Side-chain substitutions in a minibinder against serine acetyltransferase

An arginine on a strand near the C terminus of serine acetyltransferase is the most distinctive residue of this site, offering a binder both a positive charge and a long side chain to lie against. Every effect on binding described here, like every structure, comes from computation rather than experiment.

Target sequence: MFRALNEDIRNIMKRDPAAKSYLEVLFLYPSVHALFAYRIGHYLYKKNRFFLARLISQWSRWMTGIEIHPGATIGRRLFIDHGMGVVIGETTTIGDDCLIYHGVTLGGTDTKEKKRHPDLGNHVLVGAGAKILGPIRMGDGAKIGANSVVLKDVPEGATAVGIPARILVKKHSDSEVKFLYYNYI

Starting binder sequence: DEVSLFTEEMLLMFLGFDIESERNYRRVRRFIRRNGIESVRIGRTIYYLFTDDDLDDFEAYMNQ

Modelled complex:
Amino acid sequence: MFRALNEDIRNIMKRDPAAKSYLEVLFLYPSVHALFAYRIGHYLYKKNRFFLARLISQWSRWMTGIEIHPGATIGRRLFIDHGMGVVIGETTTIGDDCLIYHGVTLGGTDTKEKKRHPDLGNHVLVGAGAKILGPIRMGDGAKIGANSVVLKDVPEGATAVGIPARILVKKHSDSEVKFLYYNYI
Amino acid sequence: DEVSLFTEEMLLMFLGFDIESERNYRRVRRFIRRNGIESVRIGRTIYYLFTDDDLDDFEAYMNQ
Repeated sequence: MFRALNEDIRNIMKRDPAAKSYLEVLFLYPSVHALFAYRIGHYLYKKNRFFLARLISQWSRWMTGIEIHPGATIGRRLFIDHGMGVVIGETTTIGDDCLIYHGVTLGGTDTKEKKRHPDLGNHVLVGAGAKILGPIRMGDGAKIGANSVVLKDVPEGATAVGIPARILVKKHSDSEVKFLYYNYI
Repeated sequence: DEVSLFTEEMLLMFLGFDIESERNYRRVRRFIRRNGIESVRIGRTIYYLFTDDDLDDFEAYMNQ
């Protein structure tokens, strides 16, 4: 629990040039608060304490603007940048070292199946306002353009942009992609 | 059913071009004009209707 908290804070300090100190990130970054609450809620969820898990999730949503269902399975060092309006659904999986901007929805389709939310691999970048919908997979290193609507699997390392998103499998500079997502508004 | 909606910014993001470069936006607008790409306005935002072929042509154009 505290190891994950420390990892989250140090990861943000490494990735966000606006972060000036450990204490600033600990106290002022909604990503840190939402993930801490999520880990408590997820533990309770796995113990079948569904009401308490959801209560903590709703408190976290109220405090941070970030809604993470306690059933979601989230890896290490997720950074939810800005955070307001992010929704992460119950059957979502997220690997390690992902970056998600504000207004992103990892949402379910209206199906009778248990698995109805996306799976994100490792090092996935999701641009602000993007909607990834249904039990689809974003492969490791996939990059989702801001405000895009993704309805299909995205291969490892591919870029998906548009409404509905189109997929490009190509090599491009990591600095150019990072620049594109960090300069959204 | 083969079209997707793209903003100018989305087109640059798709190919990994700098979205803060006014030159890149001018190149996008030139391509759109030359190729007669259809548009639709949804709210305050103009979206362009690109087929897969249009995207292939656009990629070739931008990588000249």

The binder has 64 residues, so all higher residue numbers belong to the target. Initially, target Arg166 forms a salt bridge with binder Asp52 and touches Ser4, Phe6, Phe14 and Leu55. The binder's first strand pairs with the backbone of target Ile163, and its first helix covers Val161. Each variant is made from, and compared with, the best design so far, called the template.

Leu11 to Ala, Asp18 to Tyr and Ile19 to Thr together give a large predicted gain. Position 11 lies in the first helix and the others in the following loop. None holds a steady target contact before or after, so direct contacts do not explain the gain. This variant becomes the template.

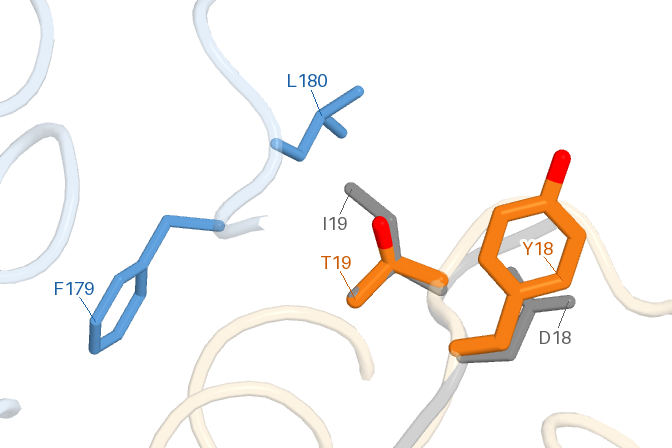
Ile19 to Thr and Asp18 to Tyr near target Phe179 and Leu180, with old side chains gray, new ones orange and target residues blue. Here and below, any dashes link polar atoms that lie close in one sampled model; the discussion ignores those that don't recur across predictions.

With Met13 to Leu and Phe14 to Tyr, both in the first helix, predicted affinity falls sharply. Residue 13 leaves target Val161 and Phe179 for Leu168 and His172. Tyr14 gains a backbone hydrogen bond with Val169 but loses Val161, as does binder Phe6 in the shifted pose. Uncovering this hydrophobic valine may cost more than the new contacts return.

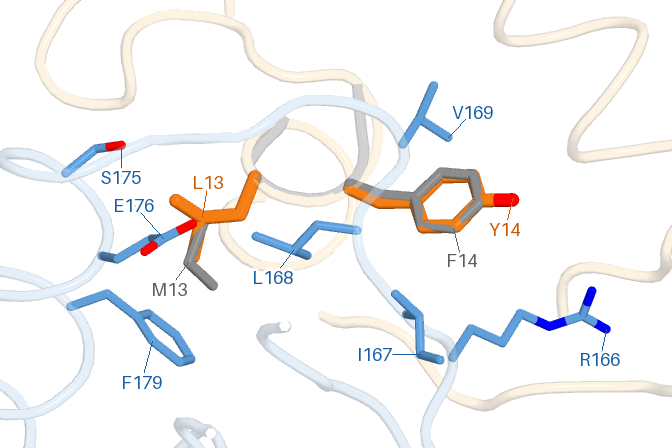
Phe14 to Tyr and Met13 to Leu near target Arg166 to Val169 and Phe179, with the old binder overlaid on the new pose.

The variant combining Glu2 to Asp, Met10 to Asp and Phe14 to Val ranks far worse and cannot be placed reliably on the target. In the template, Glu2 hydrogen-bonds to Arg166 through its backbone, Met10 rests on Asn147, Val161 and Ile163, and Phe14 spans Val161 and Arg166 to Leu168. A carboxylate at 10 and a small side chain at 14 probably suit this largely nonpolar surface poorly.

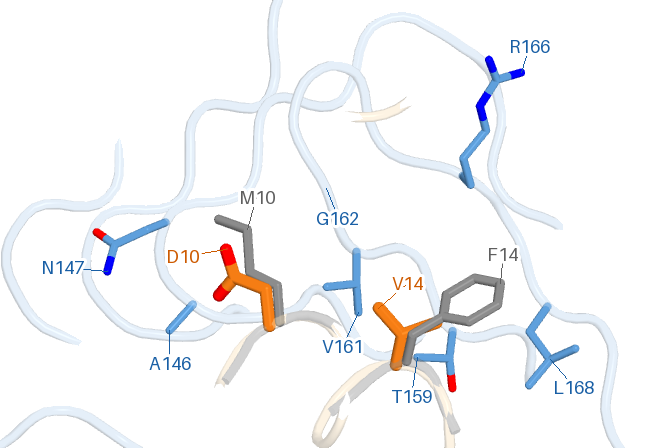
Met10 to Asp and Phe14 to Val, overlaid on the template pose, near target Asn147, Val161 and Leu168.

Glu9 to Trp with Met13 to Phe is predicted to impair binding greatly. The hydrogen bond from Glu9 to target Tyr182 disappears, and Trp9 lies against Ala146 and Leu180, while Phe13 meets Val177, Phe179 and Leu180. The binder shifts, separating Phe6 from Val161 and Met10 from Ile163, which suggests that the bulkier helix displaces central contacts.

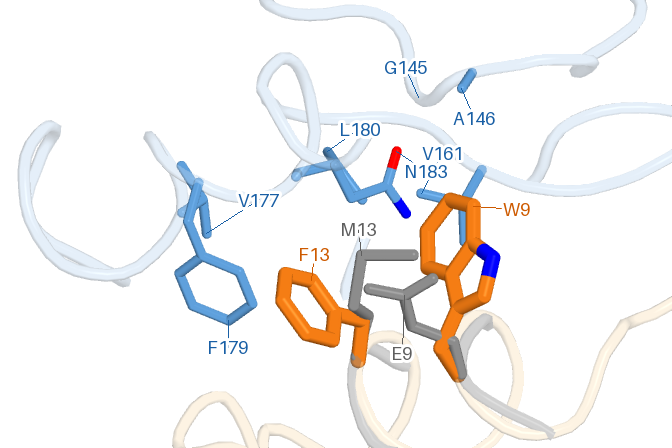
Met13 to Phe and Glu9 to Trp near target Ala146, Phe179 and Leu180, with the old binder overlaid on the new pose.

Ser4 to Gly with Phe14 to Ile produces a large predicted loss, and no dependable complex emerges. Ser4, in the first strand, hydrogen-bonds to Arg166 and the Pro164 backbone in the template. Glycine has no hydroxyl and tends to loosen strands, while isoleucine lacks the broad face of Phe14. Either substitution could be responsible.

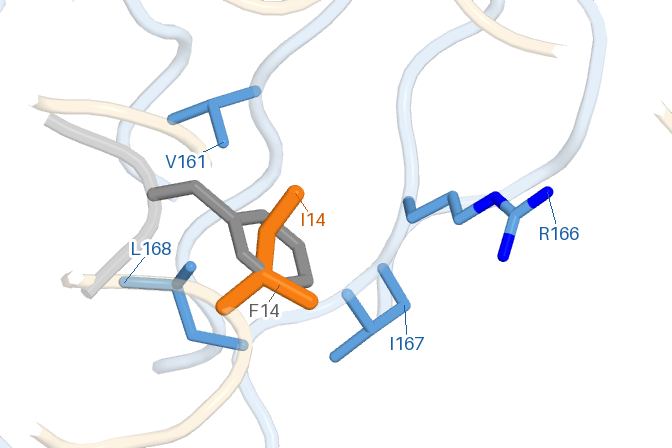
Phe14 to Ile beside target Val161, Arg166, Ile167 and Leu168.

After Val3 to Tyr, Ser4 to Glu and Leu5 to Trp, predicted binding is much reduced, and the binder's position is uncertain. Val3 only grazes Pro164 and Arg166 in the template, but Leu5 both pairs with the Ile163 backbone and leans on that residue. Larger side chains here may crowd the strand pairing and disrupt the bonds made by Ser4.

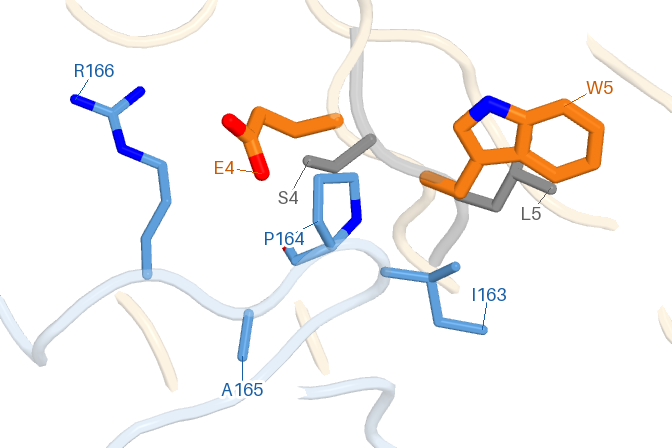
Ser4 to Glu and Leu5 to Trp along target Ile163 to Arg166.

Leu5 to Phe, Glu9 to Trp and Glu20 to Ser jointly rank far worse, with no trustworthy pose. Loop residue Glu20 has no lasting target contact to lose, whereas Leu5 engages Ile163 and Glu9 engages Tyr182. Tryptophan at 9 again accompanies a loss, although its own effect is not isolated.

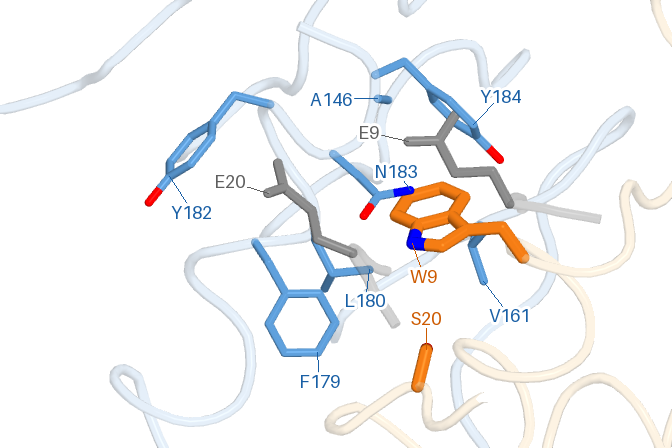
Glu9 to Trp and Glu20 to Ser, with target Ala146, Phe179 and Tyr182 to Tyr184.

Changing Val3 to Ile, Ser4 to Phe and Leu5 to Asn lowers predicted affinity steeply and leaves the binding mode unresolved. A phenyl ring cannot reproduce the serine's hydrogen bonds to Pro164 and Arg166, and asparagine is probably a poorer partner than leucine for Ile163.

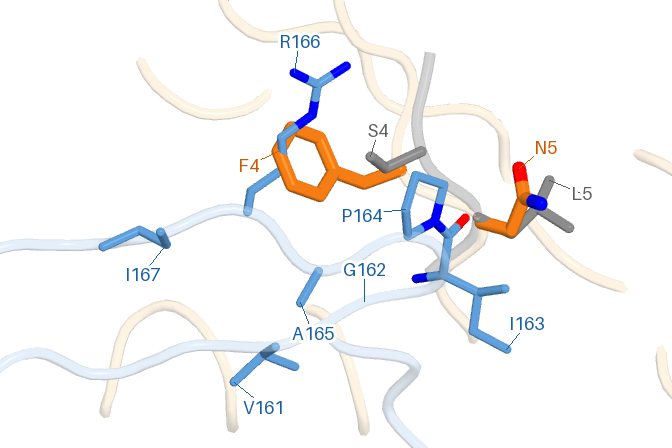
Ser4 to Phe and Leu5 to Asn, overlaid on the template pose, along target Val161 to Ile167.

Val3 to Tyr with Leu5 to Asn brings a large predicted loss. Asn5 keeps the backbone pairing with Ile163 and adds a hydrogen bond there, and the Tyr3 backbone bonds to Arg166. However, Glu2 loses its bond to Arg166, and Ser4 no longer rests against Pro164. The new polar bonds, even with added contacts to Phe179 and Leu180, apparently cannot offset these losses and the removal of a hydrophobic side chain.

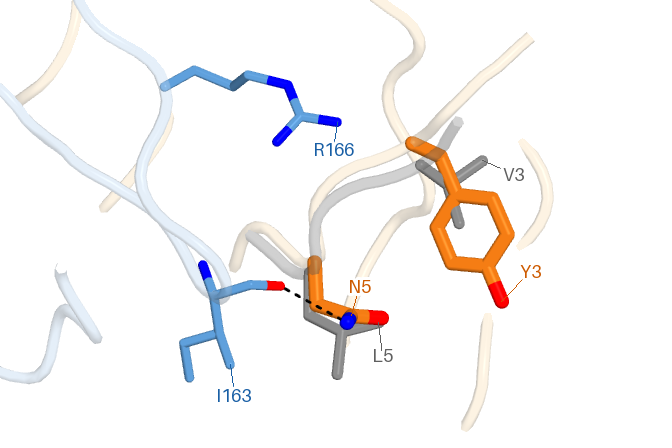
Leu5 to Asn and Val3 to Tyr beside target Ile163 and Arg166.

Ser4 to Met with Gly16 to Tyr is predicted to impair binding severely, and the model finds no convincing placement. Methionine removes the small hydroxyl group beside Pro164 and Arg166. Gly16 merely brushes Val177, but it may permit a loop conformation that tyrosine disfavors.

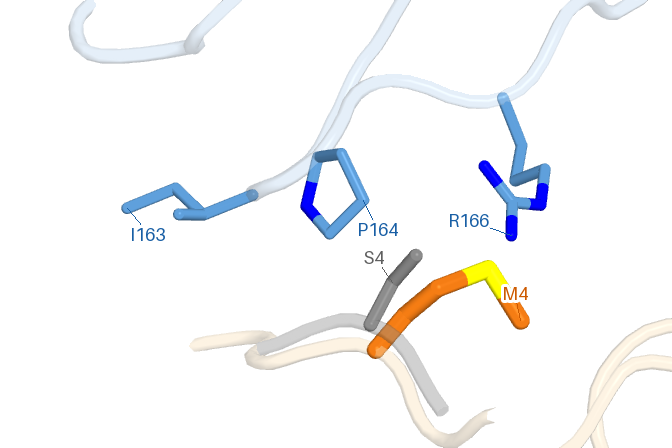
Ser4 to Met beside target Ile163, Pro164 and Arg166.

With Phe6 to Asn and Leu55 to Val, predicted binding is greatly reduced and the docking is ambiguous. In the template, Phe6 extends from the first strand over Val161, Gly162 and Arg166, and Leu55 reaches Arg166 from the third helix. Both replacements are smaller and probably leave the arginine less well enclosed.

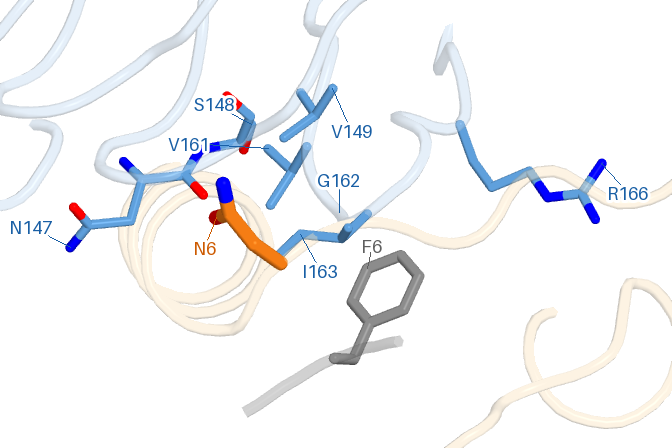
Phe6 to Asn, overlaid on the template pose, near target Val161, Gly162 and Arg166.

Phe14 to Pro with Leu15 to Ile ranks far worse and yields no reliable arrangement. Leu15 only skims Leu168 and Lys170, so proline is the likelier cause. It removes the ring lying across Val161 and Arg166 to Leu168, and it lacks the amide hydrogen needed for regular helical bonding.

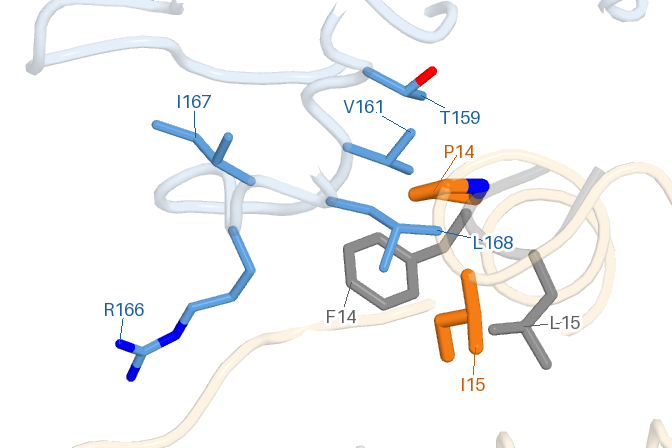
Phe14 to Pro and Leu15 to Ile, overlaid on the template pose, near target Val161 and Arg166 to Leu168.

With Met13 to Gln and Arg34 to Glu, predicted binding is improved. Gln13 gives up the methionine's contact with Phe179 but stays on Val161 and hydrogen-bonds to the backbones of Ala146 and Asn183. In the adjacent binder loop, the Phe17 and Thr19 backbones now bond to Asn183, and Tyr18 settles against Phe179. Glutamine has roughly the reach of methionine with a polar tip, which plausibly suits the edge of a hydrophobic patch. Position 34, in the second helix, has no steady target contact in either form, though its charge reversal may contribute. Both substitutions enter the template.

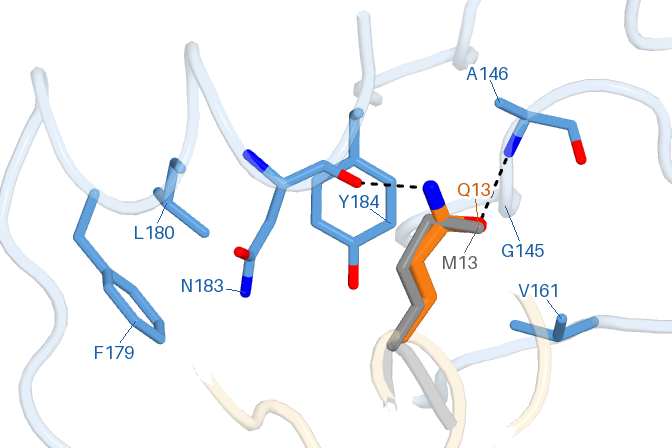
Met13 to Gln among target Ala146, Val161, Phe179 and Asn183.

Glu2 to Tyr, Leu15 to Tyr and Thr19 to Val cause a large predicted loss, with no well-defined complex. Thr19 now hydrogen-bonds to Asn183 through both backbone and side chain, and valine has a similar shape without the hydroxyl. The tyrosines might also disturb the Glu2 backbone bond to Arg166 or crowd Leu168 and Lys170 near position 15.

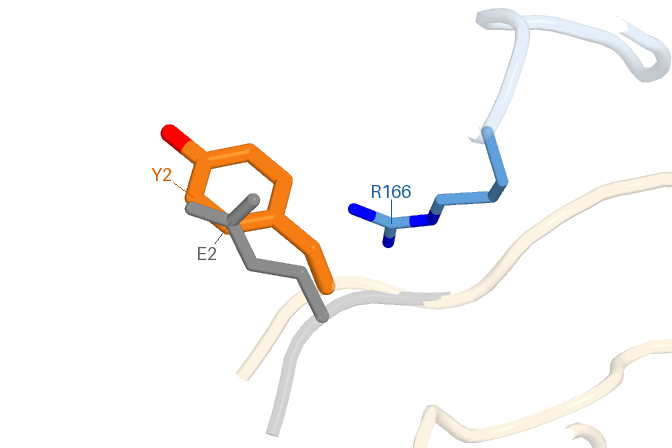
Glu2 to Tyr, overlaid on the template pose, beside target Arg166.

For Ser4 to Asn with Thr19 to Ser, predicted affinity falls sharply and the pose is undetermined. Both substitutions preserve polarity, so shape may matter. Asparagine may be too long for the serine's bonds to Pro164 and Arg166, and serine lacks a methyl group that could help seat Thr19 against Asn183.

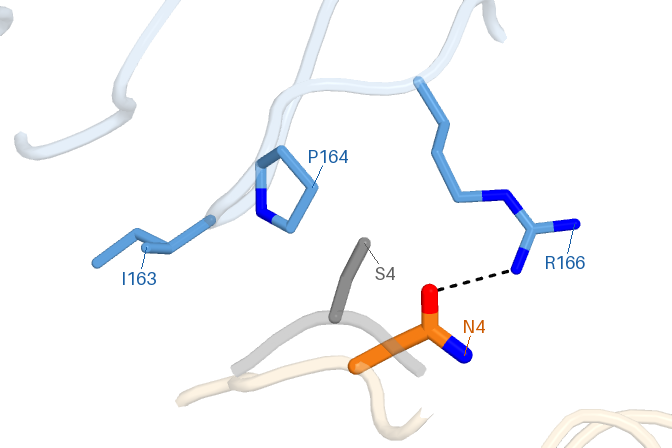
Ser4 to Asn beside target Ile163, Pro164 and Arg166.

The best design overall carries Leu11 to Ala, Met13 to Gln, Asp18 to Tyr, Ile19 to Thr and Arg34 to Glu. It ranks far better than the starting binder, and its interface is predicted with confidence.

Its sequence is: DEVSLFTEEMALQFLGFYTESERNYRRVRRFIRENGIESVRIGRTIYYLFTDDDLDDFEAYMNQ

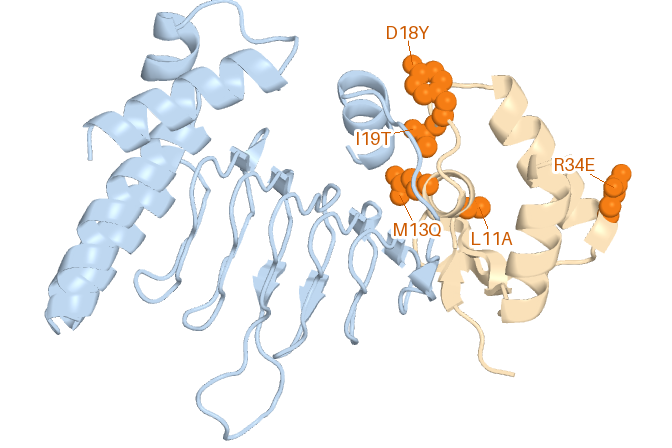
The whole final complex, with the target pale blue, the binder pale orange and side chains that differ from the start as orange spheres.

The predictions favor a binder that covers target Val161, Ile163 and Leu168 with hydrophobic side chains: leucine at 5, phenylalanine at 6 and 14, and methionine at 10, supported by Tyr47. Around Arg166 they favor a small hydroxyl-bearing serine at 4, alongside the Asp52 salt bridge, Leu55 and the Glu2 backbone. At the edge of the patch they favor hydrogen-bonding groups, with glutamine at 13 reaching Ala146 and Asn183 and threonine at 19 meeting Asn183, while an aromatic ring at 18 lies on Phe179.

The predictions disfavor variants that replace Ser4 or Phe14, put polar residues at 5, 6 or 10, or add aromatic bulk at 5, 9 or 13, and new contacts do not appear to compensate for moving off Val161. Because every variant combines substitutions, these preferences for individual positions remain inferences.